How does an antibody grip a surface that mixes long, positively charged side chains with aromatic rings? Charges need partners, rings favor close packing, and polar groups stripped of water need new hydrogen bonds. That is the problem posed by this largely helical site on an ArpU family transcriptional regulator.

Target: MVNLGLFPEIDEVETRKAVSKFLTKDLERLLLMSGHDLLDLKSPQLSQAPGHSNGKNHAEASIIRGLNAEAMVKAVADTIAHCSENSQKVLLGLFIYQKSWYEVQKTLFCEHNKLGYTRQKALYDFADSFDYWQRVNRCEPIIDLHRYK

Starting antibody Fv: VH: DVQLQESGPSLVKPSQTLSLTCSVTGDTYDIPLWSWIRKFPGNRLEYMGYVDQRGHTYYNPSLKSRISITRDTSKNQYYLDLNSVTTEDTATYYCANGSLDYWGQGTLVTVSA VL: DIVLTQSPATLSVTPGNSVSLSCRASQSISDNLHWYQQKSHESPRLLIKYTSERLSGIPSRFRGRGRGTRFRLSINSVETEDFGMYFCQQGYSVVLTFGGGTKLEIK

Predicted starting complex, target first:
């Protein structure tokens, strides 16, 4: 990687940790705040589907946070939908649907360690493209999942 | 960055359960699988199984009826239980990540009367 | 289970000379063969993954090659720190297996 000294160098390991934490902990909160559930992230069409009030968990004081959370959920869906096929299967399988390692291995027809490396690539690529899809969906604020050395 | 350390008894009697703990320090979000491996006298290595981030397991078929691998996410600890041990279970036990590039120090467990 | 057969069982070498360690699989495992070093009273250390990919910090004198059922680990100009046990491991099947090891010792 060529570094011209003008931009901070990305810490890939810490970036993957941040993305993994975001997709496991922060996403759950965003789904709750937006009235979406995990099934809404299941389809490639989620990025175009309107959010719906399911469970009525929006307090009036939090309606604005609910709309911002909805934009963020759509940005997550867009980011996943525009990853490579294998990255989509990993992100959906391991993080969204929370399937076993073995089930996802079978879906990708891959060996034990290959899934591990595919997971690493998927997490890193998610961070790289997530900025763009947040802007397309007009997220406020824009979250940078990269971590820097 | 991530460090693993095995702990547990060094001596177990035949027919008892061998119970070991793997304590992990550091952020584990980049480590989806936790494995147990053992090395017998004579340098034979055997992969025992793993537990994934959702608590699902895979066990070596040779051990399936005797082995249990579990986790406590809040303590960052992973456990090995091996039931009904015999002297042939005497080995050095290691915990490791799924790709086997991070290993604990190993703990020798002797099974004898 | 996929059986990995390592040869020779023991290899004596004078520091500065080069050696080659063999690992043979009972069936094709593609390139899914990994090499570990284990010194006395230490845990195994992964040297090479997927036949030829050295891990960060592994000296370039370690080189892996092979395909299918035949794999080799070469150590050019052996150093005193290289003595110990070497194991191969396959990850092709769900049941991960290790070779019986080659002891590299000083001549």
């Amino acid at each position: 990687m060529v570094n011209l000294g003008l931009f901070p160098e990305i810490d890939e390991v810490e970036t993957r940790k941040a993305v993994s934490k975001f997709l496991t902990k922060d996403l759950e909160r965003l789904l709750l705040m937006s009235g979406h559930d995990l099934l809404d992230l299941k389809s490639p069409q989620l990025s175009q589907a309107p959010g719906h009030s399911n469970g009525k968990n929006h307090a009036e004081a939090s309606i604005i946070r609910g709309l911002n959370a909805e934009a963020m959920v759509k940005a997550v869906a867009d980011t996943i939908a525009h990853c490579s096929e294998n990255s989509q299967k990993v992100l959906l399988g391991l993080f969204i649907y929370q399937k076993s390692w073995y089930e996802v291995q079978k879906t990708l027809f891959c060996e034990h360690n290959k899934l591990g490396y595919t997971r690493q690539k998927a997490l890193y690529d998610f961070a790289d493209s997530f900025d763009y899809w947040q802007r397309v969906n007009r997220c406020e604020p824009i979250i940078d999942l990269h971590r820097y050395k | 960055d991530v460090q693993l350390q095995e702990s547990g008894p060094s001596l177990v009697k035949p027919s008892q359960t061998l119970s070991l703990t793997c304590s992990v320090t550091g952020d584990t979000y980049d480590i989806p699988l936790w494995s147990w491996i053992r090395k017998f006298p004579g340098n034979r290595l055997e992969y025992m199984g793993y537990v994934d981030q959702r608590g699902h397991t895979y066990y070596n078929p040779s051990l399936k009826s005797r082995i249990s691998i579990t986790r406590d996410t809040s303590k960052n600890q992973y456990y090995l239980d091996l039931n009904s041990v015999t002297t042939e279970d005497t080995a050095t036990y290691y915990c490791a990540n799924g790709s086997l590039d991070y290993w604990g120090q190993g703990t020798l467990v002797t099974v004898s009367a | 289970d996929i059986v990995l057969t390592q040869s020779p069982a023991t290899l004596s070498v004078t520091p500065g000379n080069s050696v080659s360690l063999s690992c043979r699989a009972s069936q094709s495992i593609s390139d899914n063969l990994h090499w570990y070093q284990q010194k006395s009273h230490e845990s195994p250390r992964l040297l090479i993954k997927y036949t030829s990919e050295r891990l960060s910090g592994i000296p370039s004198r370690f080189r892996g090659r092979g395909r299918g059922t035949r794999f080799r680990l070469s150590i050019n100009s052996v150093e005193t720190e290289d003595f110990g046990m070497y194991f191969c491991q396959q990850g092709y099947s769900v049941v991960l297996t290790f070779g019986g090891g080659t002891k590299l010792e000083i001549k």

Every structure and binding effect here is a model's prediction, not an experimental finding. Binder residues carry HC (heavy chain) or LC (light chain), numbered sequentially along each; unlabelled residues are the target's. Each round modifies the incumbent, the best design so far.

## Round 1

Briefly, what do HC P32Y, D52Y, Q53N and H56Q do to binding?

Result: They are predicted to impair it severely.

In the incumbent, HC Pro32 (CDR-H1) lies against Trp101 and Arg119. In CDR-H2, HC Asp52 hydrogen-bonds to Trp101's backbone, HC Gln53 grazes Leu94 and HC His56 meets Ser100. The variant cannot be placed reliably. Two tyrosines may crowd Trp101, but no single substitution can be blamed.

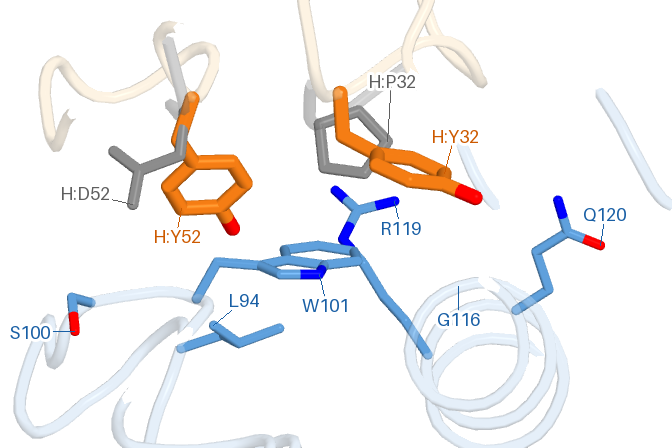
HC D52Y and P32Y near Trp101 and Arg119, with old side chains gray, new ones orange and target residues blue. Throughout, dashed lines are the polar contacts of just the one model drawn; some don't hold up in repeat predictions, and the text doesn't count them.

## Round 2

In the model, do HC D30N and LC H34Y tighten or loosen the complex?

Result: They loosen the modelled complex greatly.

HC Asp30 (CDR-H1) forms salt bridges with Arg16 and Arg119, whereas LC His34 (CDR-L1) only brushes Asn113. No dependable structure emerges. Losing the negative charge is a plausible cause, though the bulkier tyrosine could also contribute.

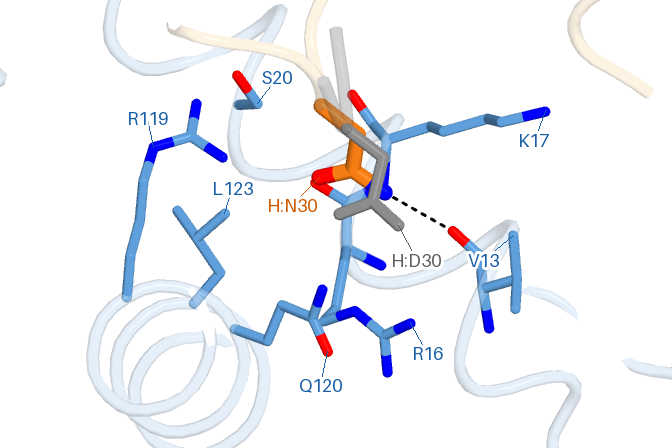
HC D30N with Arg16, Lys17 and Arg119.

## Round 3

Do HC D52E and LC G91S compromise binding relative to the incumbent?

Result: No, they are a predicted improvement, and both carry forward.

The longer HC Glu52 keeps the Trp101 backbone bond and adds packing against Ser100. LC Ser91 (CDR-L3) hydrogen-bonds to Glu111 and meets Asn113, where glycine offered almost nothing. HC His56 also gains a bond to Gln98's backbone, while HC Asp30 loses its Arg119 salt bridge. Either substitution could supply the gain.

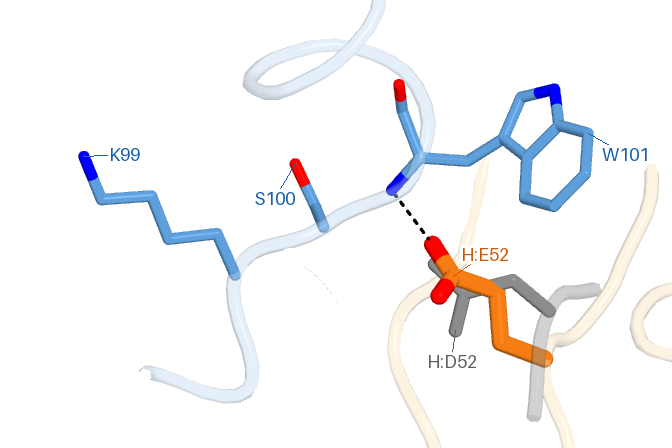
HC D52E with Lys99, Ser100 and Trp101.

## Round 4

How would you describe the impact of HC Y29F on binding?

Result: Negative, by prediction.

HC Tyr29 (CDR-H1) lies along Lys17, Ser20, Lys21 and Lys25, its backbone bonding to Ser20 and Arg119. Phenylalanine loses Lys21, Lys25 and the Ser20 bond, and HC His56 releases Gln98. The hydroxyl may help seat the ring among the lysines, indirectly positioning the backbone.

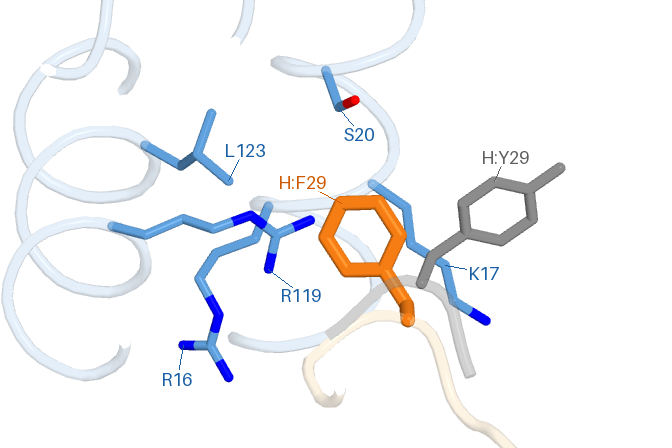
HC Y29F near Lys17, Ser20 and Arg119, with the old binder laid onto the new pose.

## Round 5

Briefly, what does HC L33G do to binding?

Result: It is predicted to impair it drastically.

HC Leu33 (CDR-H1) rests on Trp101; with glycine, the model finds no convincing arrangement. Removing the side chain probably uncovers the indole and makes the loop more flexible.

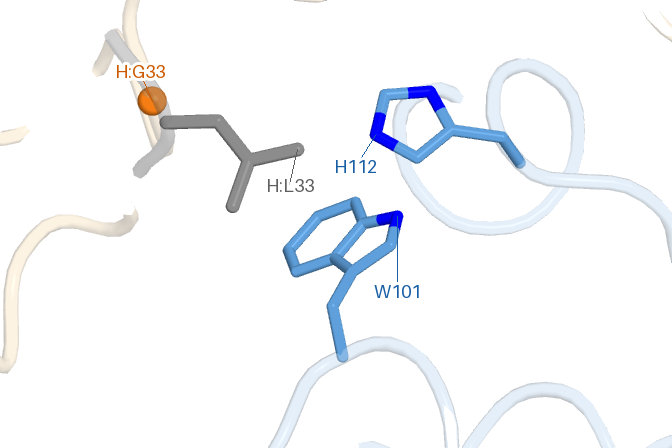
HC L33G with Trp101 and His112.

## Round 6

Does HC R54F tighten or loosen the computed complex?

Result: It tightens the modelled complex and joins the incumbent.

HC Arg54 (CDR-H2) hydrogen-bonds to Gln98. Phenylalanine gives up that bond but packs against both Gln98 and Thr24. HC Gln53 gains a bond to Arg119, while HC Tyr29 leaves Lys25. A neutral ring probably suits this partly nonpolar patch better than another positive charge near a basic surface.

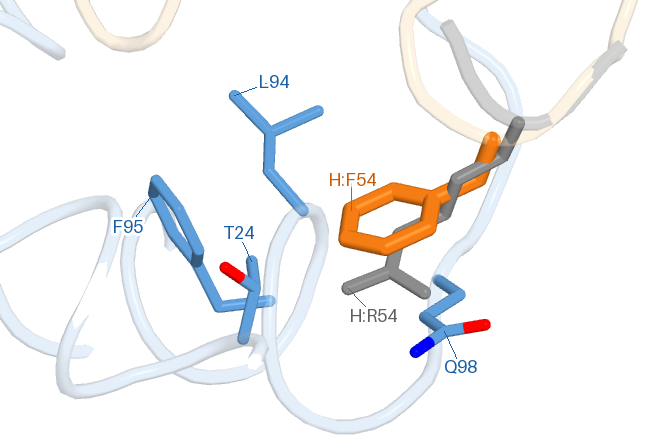
HC R54F with Thr24, Leu94, Phe95 and Gln98.

## Round 7

Do HC Y29S and D30N compromise binding?

Result: Yes, the predicted damage is large.

Together they remove the ring lying along Lys17, Ser20 and Lys21 and the charge paired with Arg16. The resulting placement is too uncertain to read. Both designs containing HC D30N fare badly, but neither isolates it.

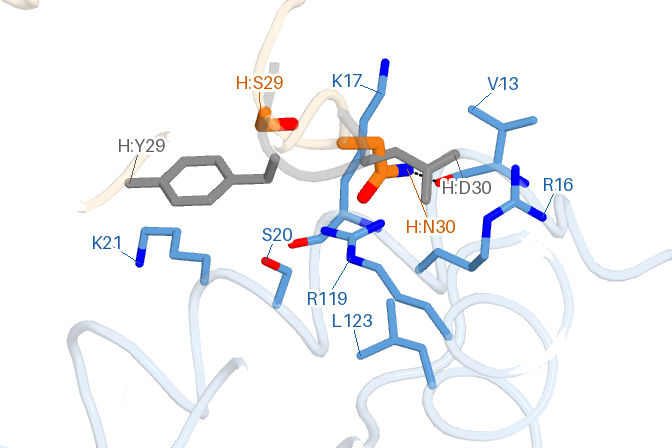
HC D30N and Y29S with Arg16, Lys17, Ser20 and Lys21.

## Round 8

What impact would you expect from LC Y92N?

Result: Negligible, by prediction; the incumbent stays.

LC Tyr92 (CDR-L3) only skims Glu111, and asparagine makes no lasting contact. This peripheral ring apparently has little to lose.

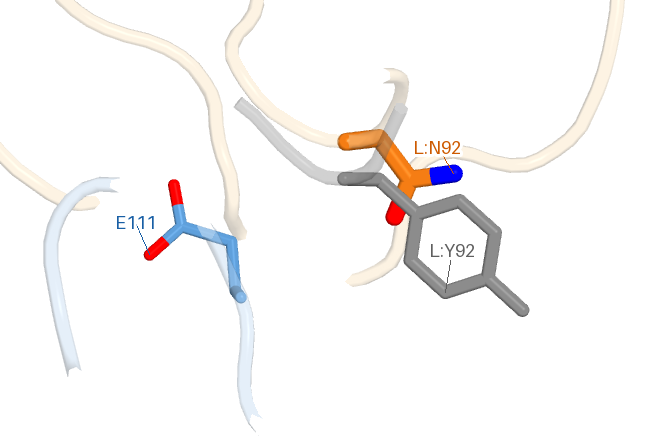
LC Y92N beside Glu111.

## Round 9

Briefly, what does HC H56T do to binding?

Result: It is predicted to impair it.

HC His56 bonds to Gln98's backbone and packs against Ser100. Threonine loses the bond and scarcely reaches Ser100; although polar, it is probably too short. HC Tyr29 regains Lys25, evidently without compensating.

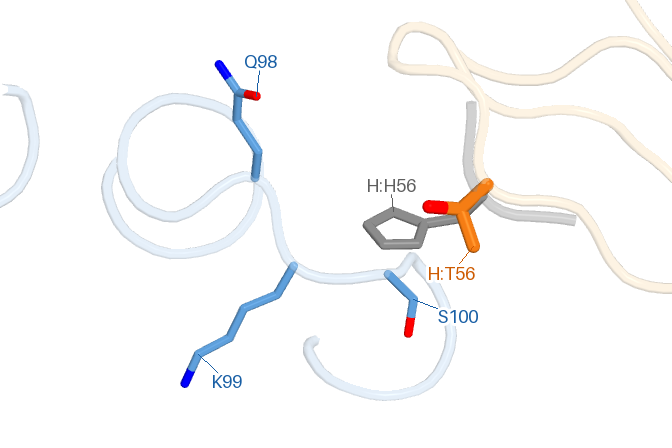
HC H56T with Gln98, Lys99 and Ser100.

## Round 10

Do HC S99H and LC N32S, Y92D and V94S tighten or loosen the complex?

Result: They tighten the modelled complex, and all four carry forward.

HC Ser99 (CDR-H3) hardly reaches the target, whereas histidine packs against Asn113, Gly116 and Tyr117 and bonds to Asn113's backbone. In CDR-L1, LC Ser32 turns asparagine's packing against Glu111 into a hydrogen bond. LC Asp92 remains marginal, LC Ser94 (CDR-L3) drops a faint Tyr102 contact, and HC Gly98 loses its backbone bond to His112. The new histidine and LC Ser32 are plausible contributors, but neither is tested alone.

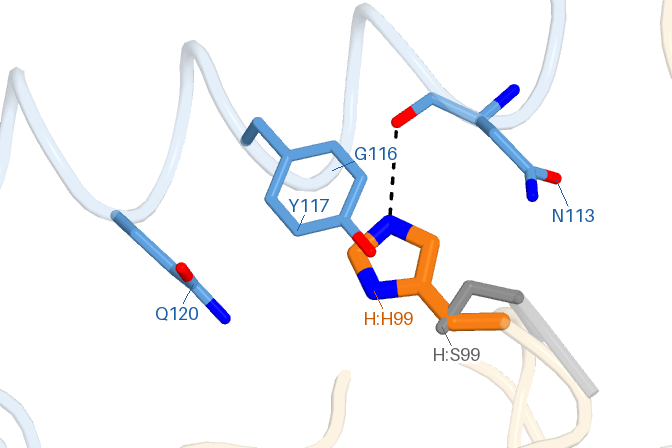
HC S99H with Asn113, Gly116 and Tyr117.

## Round 11

Do HC Y29P, L33Y and H99L, with LC Y50E, compromise binding?

Result: Yes, they are predicted to weaken it.

HC Pro29 abandons tyrosine's packing and backbone bonds, merely grazing Val13. HC Leu99 keeps histidine's packing but loses its hydrogen bond. LC Glu50 (CDR-L2) gives up bonds to Glu111 and Lys114 and brings like charges together at Glu111. The losses seem to outweigh new bonds from HC Tyr33 to His112 and from HC Asp27 and HC Thr28 to Lys17.

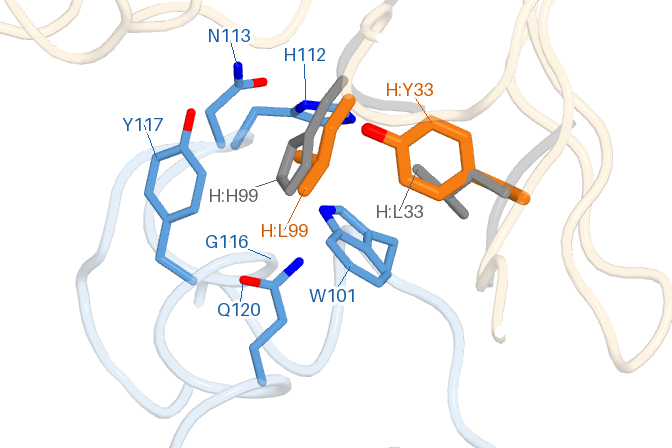
HC H99L and L33Y with Trp101, His112, Asn113 and Tyr117.

## Round 12

How would you describe the impact of HC D27S, Y50A and F54V, with LC S91R?

Result: Strongly negative, by prediction.

HC Asp27 (CDR-H1) meets Lys17, HC Tyr50 (CDR-H2) covers Trp101 and His112, and HC Phe54 lies against Thr24, Phe95 and Gln98. All three shrink, while a long arginine replaces the small serine bonded to Glu111. Lost packing and crowding are both possible, but no trustworthy structure separates them.

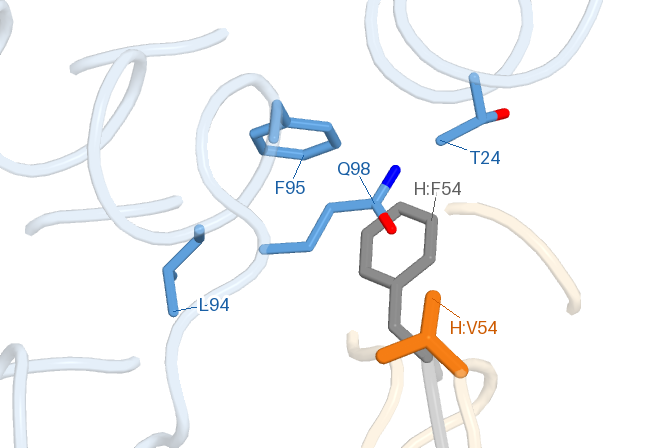
HC F54V near Thr24, Phe95 and Gln98, with the variant laid onto the earlier design's pose.

## Round 13

Briefly, what does HC H56L do to binding?

Result: It is predicted to impair it.

Leucine preserves histidine's packing against Lys99 and Ser100 but cannot bond to Gln98's backbone. Gains elsewhere, at His112, Tyr117 and Tyr102, do not rescue it. Threonine loses the same bond, suggesting that this position needs both reach and hydrogen bonding.

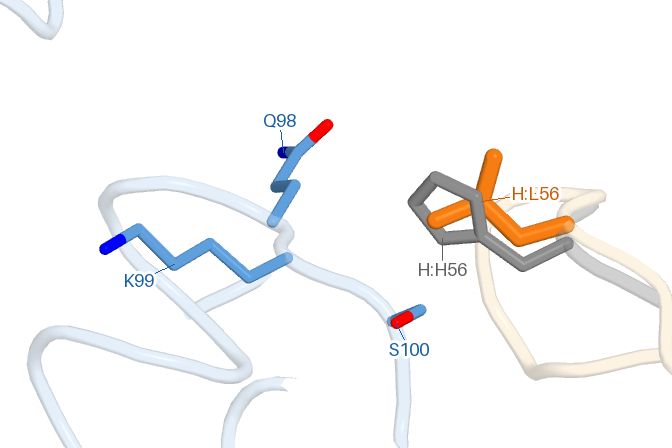
HC H56L with Gln98, Lys99 and Ser100.

## Round 14

Does LC Y50E alone tighten or loosen the complex?

Result: Neither; predicted binding is about the same, and the incumbent stays.

LC Tyr50 bonds to Glu111 and Lys114's backbone. Glutamate loses those bonds and sits near Glu111's like charge, but keeps Tyr117 packing and forms a salt bridge with Lys114, as does LC Asp31. These effects may cancel, which points toward the HC substitutions for round 11's decline.

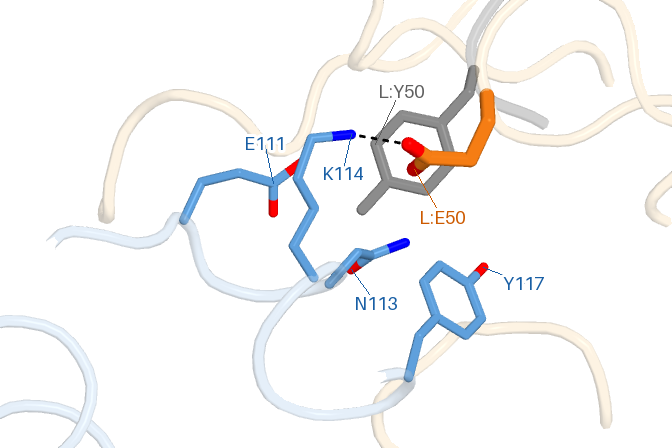
LC Y50E with Glu111, Lys114 and Tyr117.

## What does this target want?

The best design comes from round 10 and carries HC D52E, R54F and S99H with LC N32S, G91S, Y92D and V94S. Its interface is modelled confidently, and its predicted binding is far better than at the start.

Final design: VH: DVQLQESGPSLVKPSQTLSLTCSVTGDTYDIPLWSWIRKFPGNRLEYMGYVEQFGHTYYNPSLKSRISITRDTSKNQYYLDLNSVTTEDTATYYCANGHLDYWGQGTLVTVSA VL: DIVLTQSPATLSVTPGNSVSLSCRASQSISDSLHWYQQKSHESPRLLIKYTSERLSGIPSRFRGRGRGTRFRLSINSVETEDFGMYFCQQSDSSVLTFGGGTKLEIK

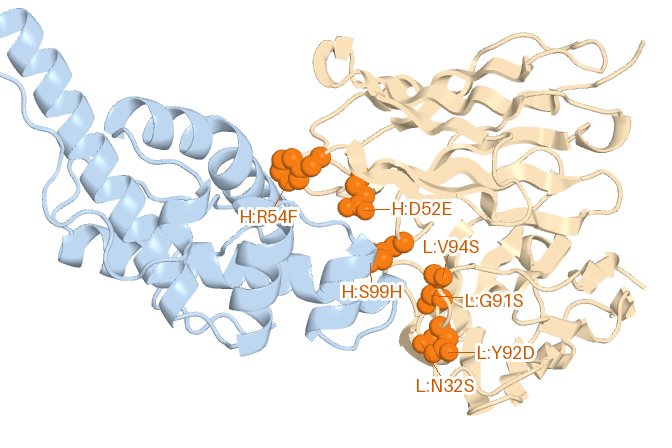
The final complex, target pale blue and binder pale orange, with side chains that differ from the start as orange spheres.

The predictions favor tyrosine at HC 29 along the lysines, leucine at HC 33 against Trp101, phenylalanine at HC 54 by Thr24 and Phe95, and histidine at HC 56 reaching Gln98's backbone.

With less certainty, since these positions change only in combination, they favor an acid at HC 30 for Arg16; HC Pro32, HC Tyr50 and HC Glu52 around Trp101; histidine at HC 99 by Asn113; and small hydrogen-bonding serines at LC 32 and LC 91 for Glu111. LC 92 appears tolerant, and LC 50 accepts tyrosine or glutamate.

They argue against stripping the packing from Trp101, removing the hydroxyl at HC 29, or giving up the hydrogen bond at HC 56, even for a side chain that touches the same neighbors.